The binder covered a largely helical, hydrophobic surface of the bacterial DNA sulfur modification protein DndE, where leucines and phenylalanines lay among a few polar side chains.

Target sequence: MRLRATPQSRRATSGSKWSSLMLPKRLRISKGATDNLKMLKGRTGLTPNLICRMALLLSLEDGPKGGLRNVEDLGSEFNSPTLFGEFAFLFESLIRQVHGELDTRQCAAVIVSHIDDGLERLRKSRSLSDLVQHSGLLSSVE

Starting minibinder, 72 residues: MSKEFEGKSEEEQIYEFMLDRAFSAFRYAVVSKGEISEEEFEEKKERYREKARSKGTSDLVKVFEEFLEEIR

Predicted structure:
Amino acid sequence: MRLRATPQSRRATSGSKWSSLMLPKRLRISKGATDNLKMLKGRTGLTPNLICRMALLLSLEDGPKGGLRNVEDLGSEFNSPTLFGEFAFLFESLIRQVHGELDTRQCAAVIVSHIDDGLERLRKSRSLSDLVQHSGLLSSVE
Amino acid sequence: MSKEFEGKSEEEQIYEFMLDRAFSAFRYAVVSKGEISEEEFEEKKERYREKARSKGTSDLVKVFEEFLEEIR
Repeated sequence: MRLRATPQSRRATSGSKWSSLMLPKRLRISKGATDNLKMLKGRTGLTPNLICRMALLLSLEDGPKGGLRNVEDLGSEFNSPTLFGEFAFLFESLIRQVHGELDTRQCAAVIVSHIDDGLERLRKSRSLSDLVQHSGLLSSVE
Repeated sequence: MSKEFEGKSEEEQIYEFMLDRAFSAFRYAVVSKGEISEEEFEEKKERYREKARSKGTSDLVKVFEEFLEEIR
């Protein structure tokens, strides 16, 4: 399955490539996030990309606070097209709605922070089923 | 909700999770501004989430654009 990599309503940037978006081309998460990610992969069997996407969404749901941490970027590096896959448009839209317009450097910082926050919320998960239902156990009011 | 996950493949469960969280993330931007109520947001969210599910990912951008227009 693949989302189309459009819309380009502004046309202010050079082109059809990733560099025309607010999202960074590459992203390096923290060492702490890297460790949590390895643990969750072992427990769930999911790829790091999928776990990061879930973490990011869970953190963004609670607004901007999770994206405002001062987080080091000394851990794993991701290629953003691979990290976001066909959901790149969705994540850019969500970040824009929660944080407003950001330049690429600012966007990278909030993404790294949100991933760190989201992985902390998910780290108590013991299986795929538990992780998928996390919203009812950890992220919701209850 | 828990019924919705029973009998689904792992890939379908992940897709449904991501879809639900993606729509829910817009709640902060809209409801916190006081423009619509929590109840109104949930109703519109469920309607557009179901529309996105029926179309798959092929028209997801369009569905989100329509959703954003509806909640503004």

The binder's first helix ran across the target from Leu46 and Leu50, past Met54 and Glu61, to Leu94 and Gln97. Its third helix rested on target Phe87, Phe89 and Leu90. All structures and binding effects here were computed rather than measured, and may be mistaken. Every substitution was made in the binder, starting from the running best.

## Mutant 1: positions 61 and 64

Predicted affinity went up with p.Val61Pro and p.Phe64Leu. In the third helix, Val61 had touched target Phe89, whereas proline met Glu86 and Phe87. Position 64 traded target Leu90 for Phe89, and binder Phe26 reached Leu90 as the pose shifted. A rigid ring and a smaller hydrophobe may have seated the helix better, though their contributions could not be separated. Both were kept.

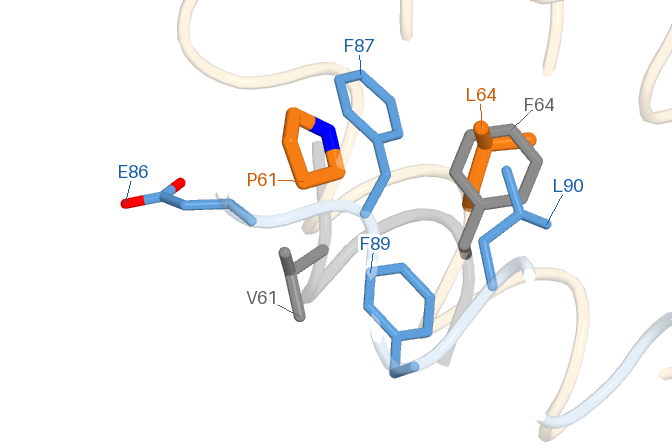
p.Val61Pro and p.Phe64Leu near target Glu86, Phe87, Phe89 and Leu90, with the old binder overlaid on the new pose, old side chains gray, new ones orange and target residues blue. Here and below, any dashes link polar atoms that lie close in one sampled model; the text follows the consensus of the predictions, so the two can differ.

## Mutant 2: position 72

Swapping in p.Arg72Leu gave a stronger predicted binder. The terminal arginine had made no lasting contact, while leucine lay against target Gln97, although binder Tyr28 lost target Gly63 and Pro64. Glutamine's methylene groups offer some nonpolar surface, which probably suited leucine. The substitution was carried forward.

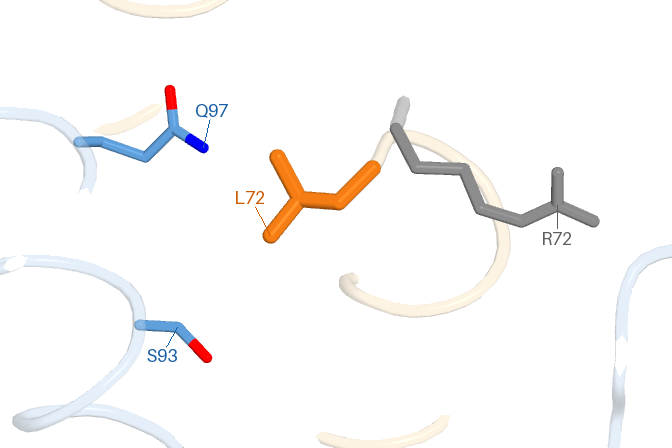
p.Arg72Leu beside target Ser93 and Gln97.

## Mutant 3: position 25

The p.Ala25Ser mutant was predicted to bind about the same. Alanine, in the first helix, had nestled against target Glu61 and Leu94. Serine only grazed them, and binder Lys33 lost its hydrogen bond to target Gln97. The added hydroxyl apparently offered no advantage, so alanine stayed.

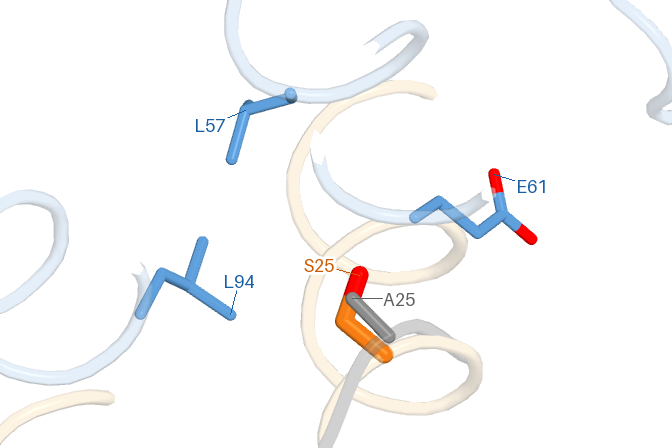
p.Ala25Ser among target Leu57, Glu61 and Leu94.

## Mutant 4: positions 17, 18 and 21

With p.Phe17Tyr, p.Met18Arg and p.Arg21Lys, predicted binding was far weaker than for the running best. In the first helix, Phe17 had covered target Met54, Leu131, Val132 and Ser135, and Met18 had met Arg53, Leu57 and Phe87. Arg21 had lain along target Leu57 and Leu58 and formed a salt bridge with Glu61.

The mutant could not be placed reliably, so its contacts were unknown. Burying a new charge near target Arg53 was a plausible cost, but the added hydroxyl or shorter lysine could also have mattered. All were discarded.

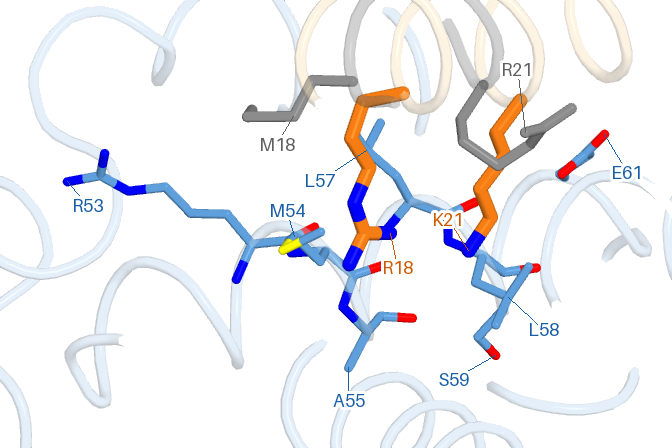
p.Met18Arg and p.Arg21Lys, overlaid on the earlier design's pose, near target Arg53, Met54, Leu57, Leu58 and Glu61.

## Mutant 5: positions 1 and 17

Versus the running best, p.Met1Ala with p.Phe17Met was expected to bind about equally well. Position 1 made no sustained contact either way. Methionine at 17 retained target Met54 and Val132 but not Leu131 or Ser135, and the shifted pose cost binder Ser24 its hydrogen bond to target Glu61. An aromatic ring seemed dispensable when another hydrophobe replaced it. Neither substitution was kept.

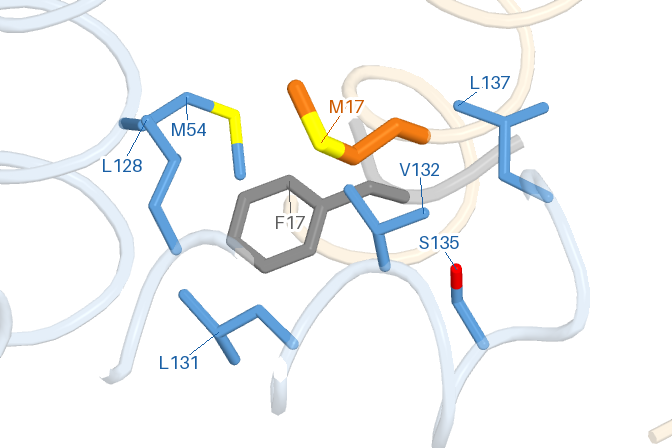
p.Phe17Met near target Met54, Leu131, Val132 and Ser135.

## Mutant 6: position 68

For p.Leu68Ile, the affinity prediction pointed up. Both isomers lay against target Phe89 and Leu90 from the third helix, but binder Glu69 now also reached Phe89, and binder Tyr15 reached Phe87. Branching nearer the backbone may have improved the fit around this hydrophobic patch. Isoleucine joined the running best.

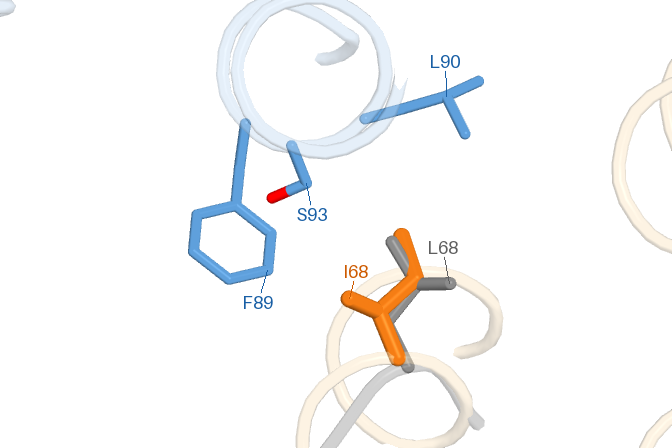
p.Leu68Ile beside target Phe89, Leu90 and Ser93.

## Mutant 7: positions 60, 61 and 64

Introducing p.Leu60Tyr, p.Pro61Val and p.Leu64Asn left a much weaker predicted binder. Both leucines had touched target Phe87. Tyr60 found no stable partner, Asn64 merely brushed target Leu90, and Val61 kept proline's partners. The pose moved, and binder Ser24 let go of target Glu61. Losing nonpolar cover on Phe87 was a likely cause, though no substitution was isolated. The set was rejected.

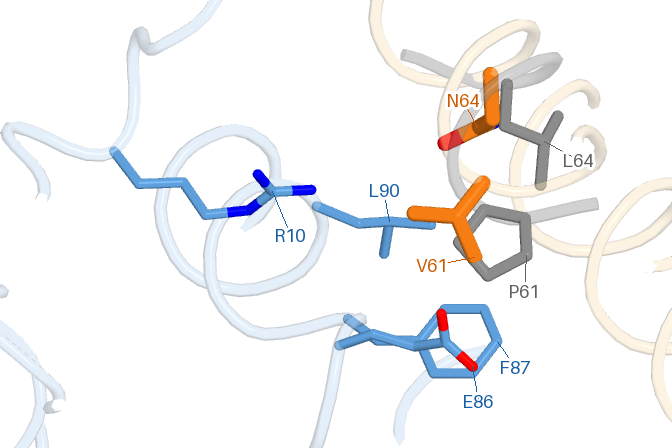
p.Pro61Val and p.Leu64Asn near target Glu86, Phe87 and Leu90.

## Mutant 8: positions 60, 61 and 65

The mutant carrying p.Leu60Trp, p.Pro61Arg and p.Glu65Met was predicted to bind far worse. Tryptophan added target Glu86 and Phe89 to leucine's Phe87 contact. Arginine traded proline's Phe87 contact for Phe89 and formed a salt bridge with Glu86, while position 65 stayed on Phe89.

Along the first helix, however, Phe17 lost target Val132 and Ser24 lost target Glu61. Bulk at one edge may have disturbed the fit elsewhere, a reminder that added contacts need not help. None was retained.

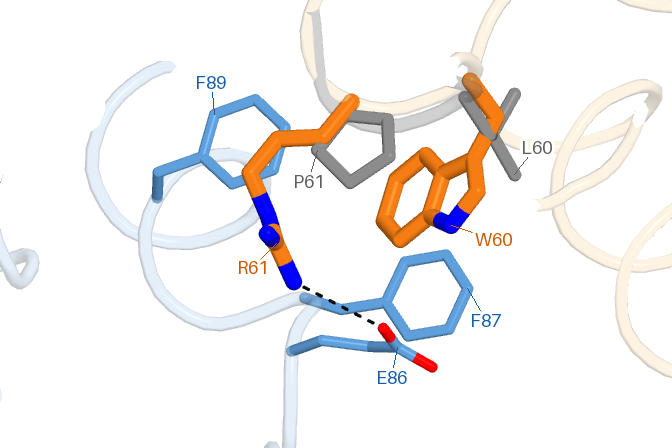
p.Pro61Arg and p.Leu60Trp near target Glu86, Phe87 and Phe89, with the old binder overlaid on the new pose.

## Mutant 9: positions 13 and 28

Compared with the running best, p.Gln13Asn plus p.Tyr28Thr was stronger in the prediction. In the first helix, Gln13 had skimmed target Val132, whereas asparagine hydrogen-bonded to the backbone of Leu131. Tyr28 had lacked a regular partner, and threonine lightly touched target Glu61. The shorter amide may have suited the exposed backbone, but the pose also shifted, losing contacts with target Leu128, and credit remained shared. Both were adopted.

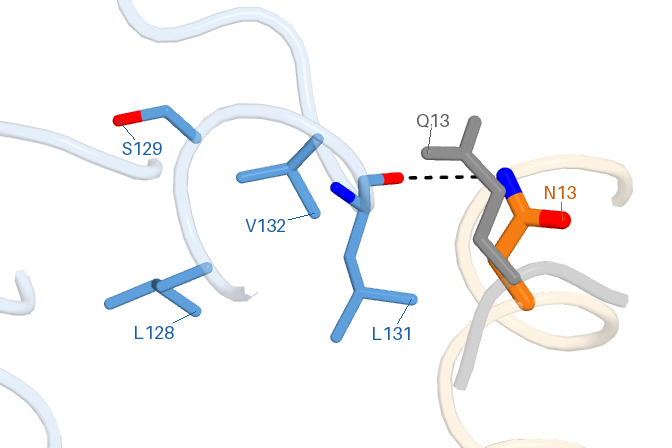
p.Gln13Asn near target Leu128, Leu131 and Val132.

## Mutant 10: position 65

Relative to the running best, p.Glu65Asp had similar predicted affinity. Either acid rested on target Phe89 from the third helix. As the pose shifted, binder Leu64 gained target Phe87 and binder Ile68 lost Ser93. Side-chain length seemed to matter little here, and glutamate stayed.

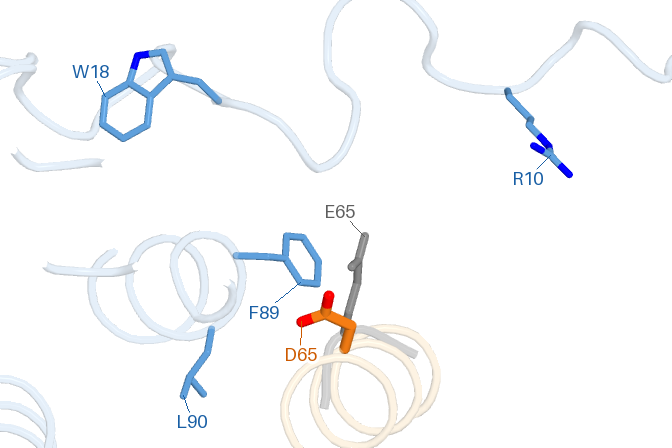
p.Glu65Asp near target Arg10, Trp18, Phe89 and Leu90.

## Mutant 11: position 37

Computed affinity stayed flat with p.Ser37Pro. Neither residue engaged the target from this loop, although binder Ile14 picked up target Leu131. Stiffening a loop away from the interface apparently offered little, and serine remained.

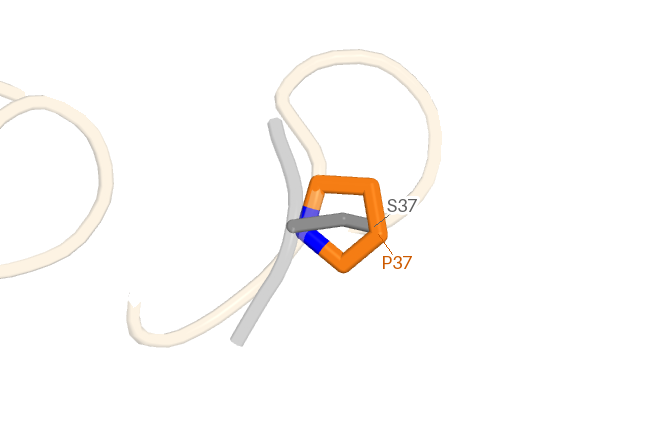
p.Ser37Pro, with no target residue close enough to be drawn.

## Mutant 12: position 14

Substituting p.Ile14Val left predicted binding much like that of the running best. Isoleucine, in the first helix, had touched target Leu46, Leu50 and Met54, and valine lost only Leu50. The patch seemed to tolerate a smaller branched hydrophobe, but valine was not adopted.

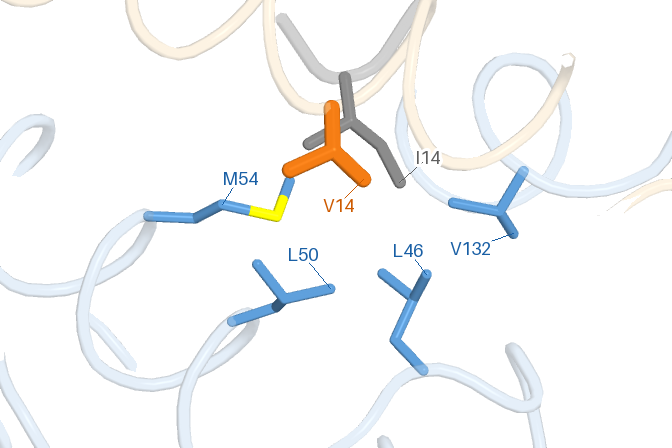
p.Ile14Val among target Leu46, Leu50, Met54 and Val132.

## Mutant 13: positions 15, 28 and 53

The mutant combining p.Tyr15Met, p.Thr28Asn and p.Arg53Tyr was predicted to bind better. Asn28 replaced threonine's glancing touch with a hydrogen bond to the backbone of target Glu61. Methionine gave up Tyr15's contact with target Phe87, and binder position 53, in the second helix, engaged nothing before or after. The pose shifted, and binder Val30 reached target Gln97. The new hydrogen bond was a plausible contributor, though never tested alone. All three were carried forward.

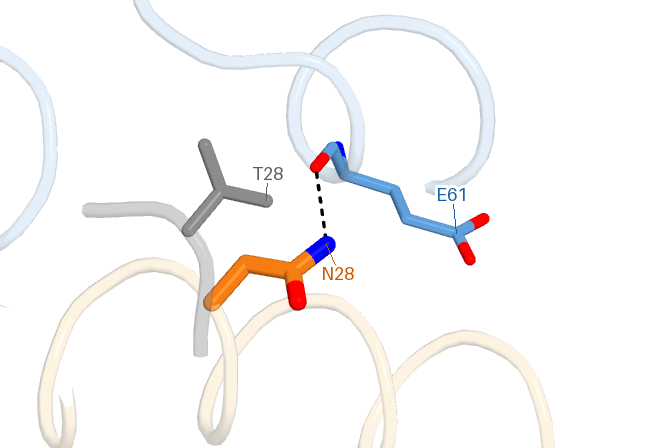
p.Thr28Asn beside target Glu61.

## Mutant 14: positions 14 and 28

Against the running best, p.Ile14Lys with p.Asn28Gln was predicted to be far weaker. Ile14 had rested on target Leu50, and Asn28 had bonded to the backbone of target Glu61. No trustworthy pose emerged for the mutant. Since position 28 had already accommodated quite different side chains, a charge in the leucine patch was the likelier problem, although the longer amide could have contributed. Both were dropped.

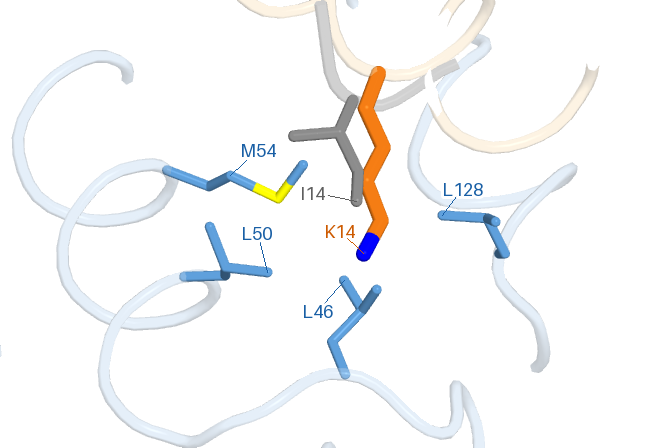
p.Ile14Lys, overlaid on the earlier design's pose, near target Leu46, Leu50, Met54 and Leu128.

## Mutant 15: positions 14 and 59

Versus the running best, p.Ile14Val with p.Asp59Ala bound comparably in the model. In a shifted pose, valine kept isoleucine's contact with target Leu50 and added Leu46. Position 59, in the third helix, had no consistent partner either way. Valine again appeared an adequate hydrophobe, but neither substitution was kept.

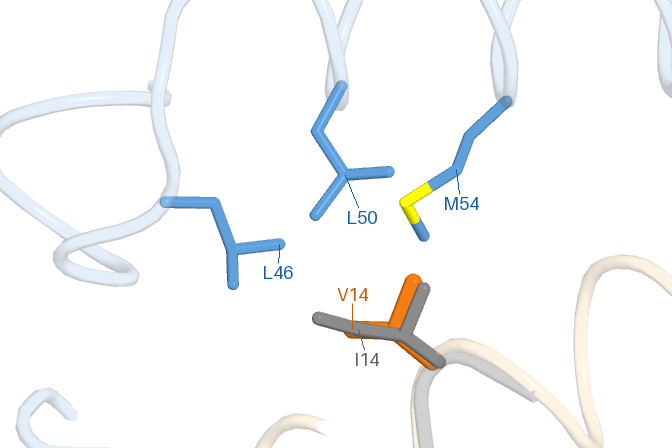
p.Ile14Val near target Leu46, Leu50 and Met54.

## Mutant 16: position 20

The affinity prediction for p.Asp20Glu was level. Aspartate had made no lasting contact from the first helix, while the longer glutamate reached target Leu138. A peripheral touch between an acid and a leucine was presumably worth little, and aspartate stayed.

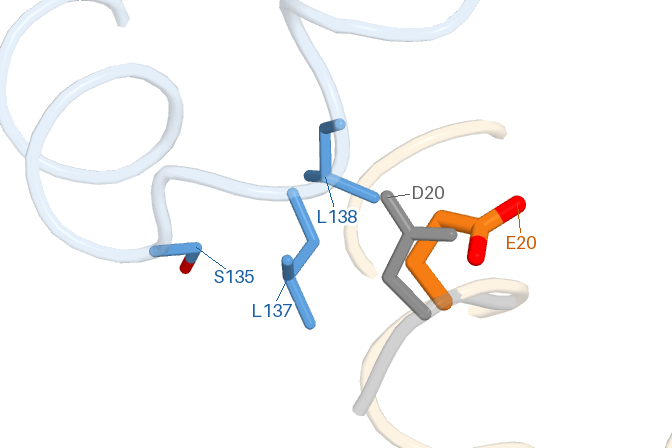
p.Asp20Glu near target Ser135, Leu137 and Leu138.

## Mutant 17: position 3

Putting in p.Lys3Ile produced a binder expected to match the running best. The pose shifted, but neither side chain in this N-terminal loop held on to the target. Added hydrophobicity probably did little without a surface to bury against, so lysine remained.

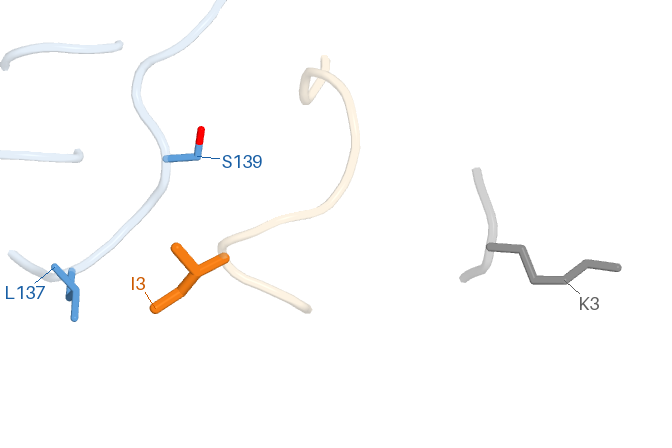
p.Lys3Ile near target Leu137 and Ser139, with the old binder overlaid on the new pose.

## Mutant 18: positions 2 and 20

The p.Ser2Lys and p.Asp20Glu mutant was predicted to bind about as well as the running best. Neither position had a steady partner before or after. In this shifted pose, Glu20 did not repeat its contact with target Leu138, suggesting that it had been marginal. Neither substitution was adopted.

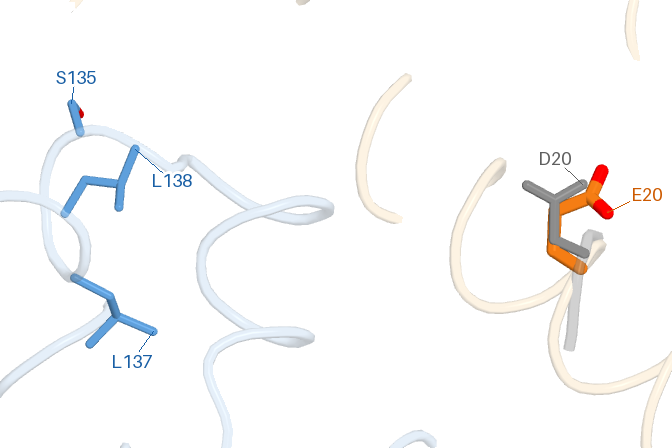
p.Asp20Glu beside target Ser135, Leu137 and Leu138.

## Mutant 19: positions 30 and 35

Set beside the running best, p.Val30Leu with p.Glu35Arg was equivalent in predicted affinity. Leucine, like valine, lay on target Gln97 from the first helix, and binder Phe26 now touched it too. Loop position 35 stayed unengaged despite its reversed charge. Further packing around Gln97 seemed to add little, and both substitutions were left out.

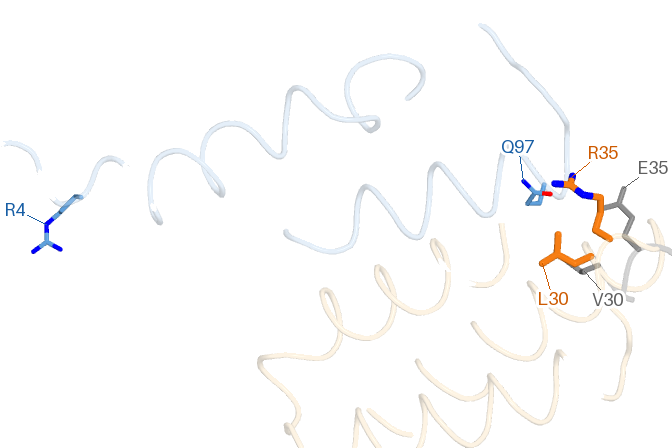
p.Val30Leu and p.Glu35Arg near target Arg4 and Gln97.

## What the target wanted

The best design overall was mutant 13, with a confidently modelled interface and far better predicted binding than the start. It carried p.Gln13Asn, p.Tyr15Met, p.Tyr28Asn, p.Arg53Tyr, p.Val61Pro, p.Phe64Leu, p.Leu68Ile and p.Arg72Leu.

Final sequence: MSKEFEGKSEEENIMEFMLDRAFSAFRNAVVSKGEISEEEFEEKKERYREKAYSKGTSDLPKVLEEFIEEIL

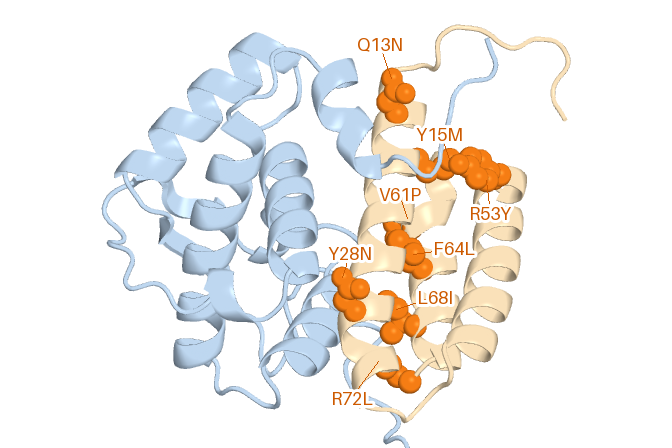
The whole final complex, with the target pale blue, the binder pale orange and side chains that differ from the start as orange spheres.

The predictions favored a nonpolar face on the first helix: binder Ile14 on target Leu50, Phe17 on Met54, Met18 on Leu57 and Phe87, and Ala25 and Phe26 around Leu94. Valine at 14 and methionine at 17 were tolerated. Beside this face, the favored design gathered binder Arg21, Ser24 and Asn28 around target Glu61, supplying a salt bridge and hydrogen bonds. Binder Lys33 hydrogen-bonded to target Gln97, while Ala29, Val30 and Leu72 lay against it.

On the third helix, the predictions favored moderately sized hydrophobes: binder Leu60 and Pro61 at target Phe87, Leu64 nearby, and Ile68 on Phe89 and Leu90. Only Ile68 and Leu72 were shown to improve predicted binding on their own.

The combinations to avoid put a charge at binder position 14 or 18, or a bulky aromatic at 60 while replacing Pro61, although none of those changes was tested alone. Substitutions in loops that remained out of contact brought no evident predicted gain.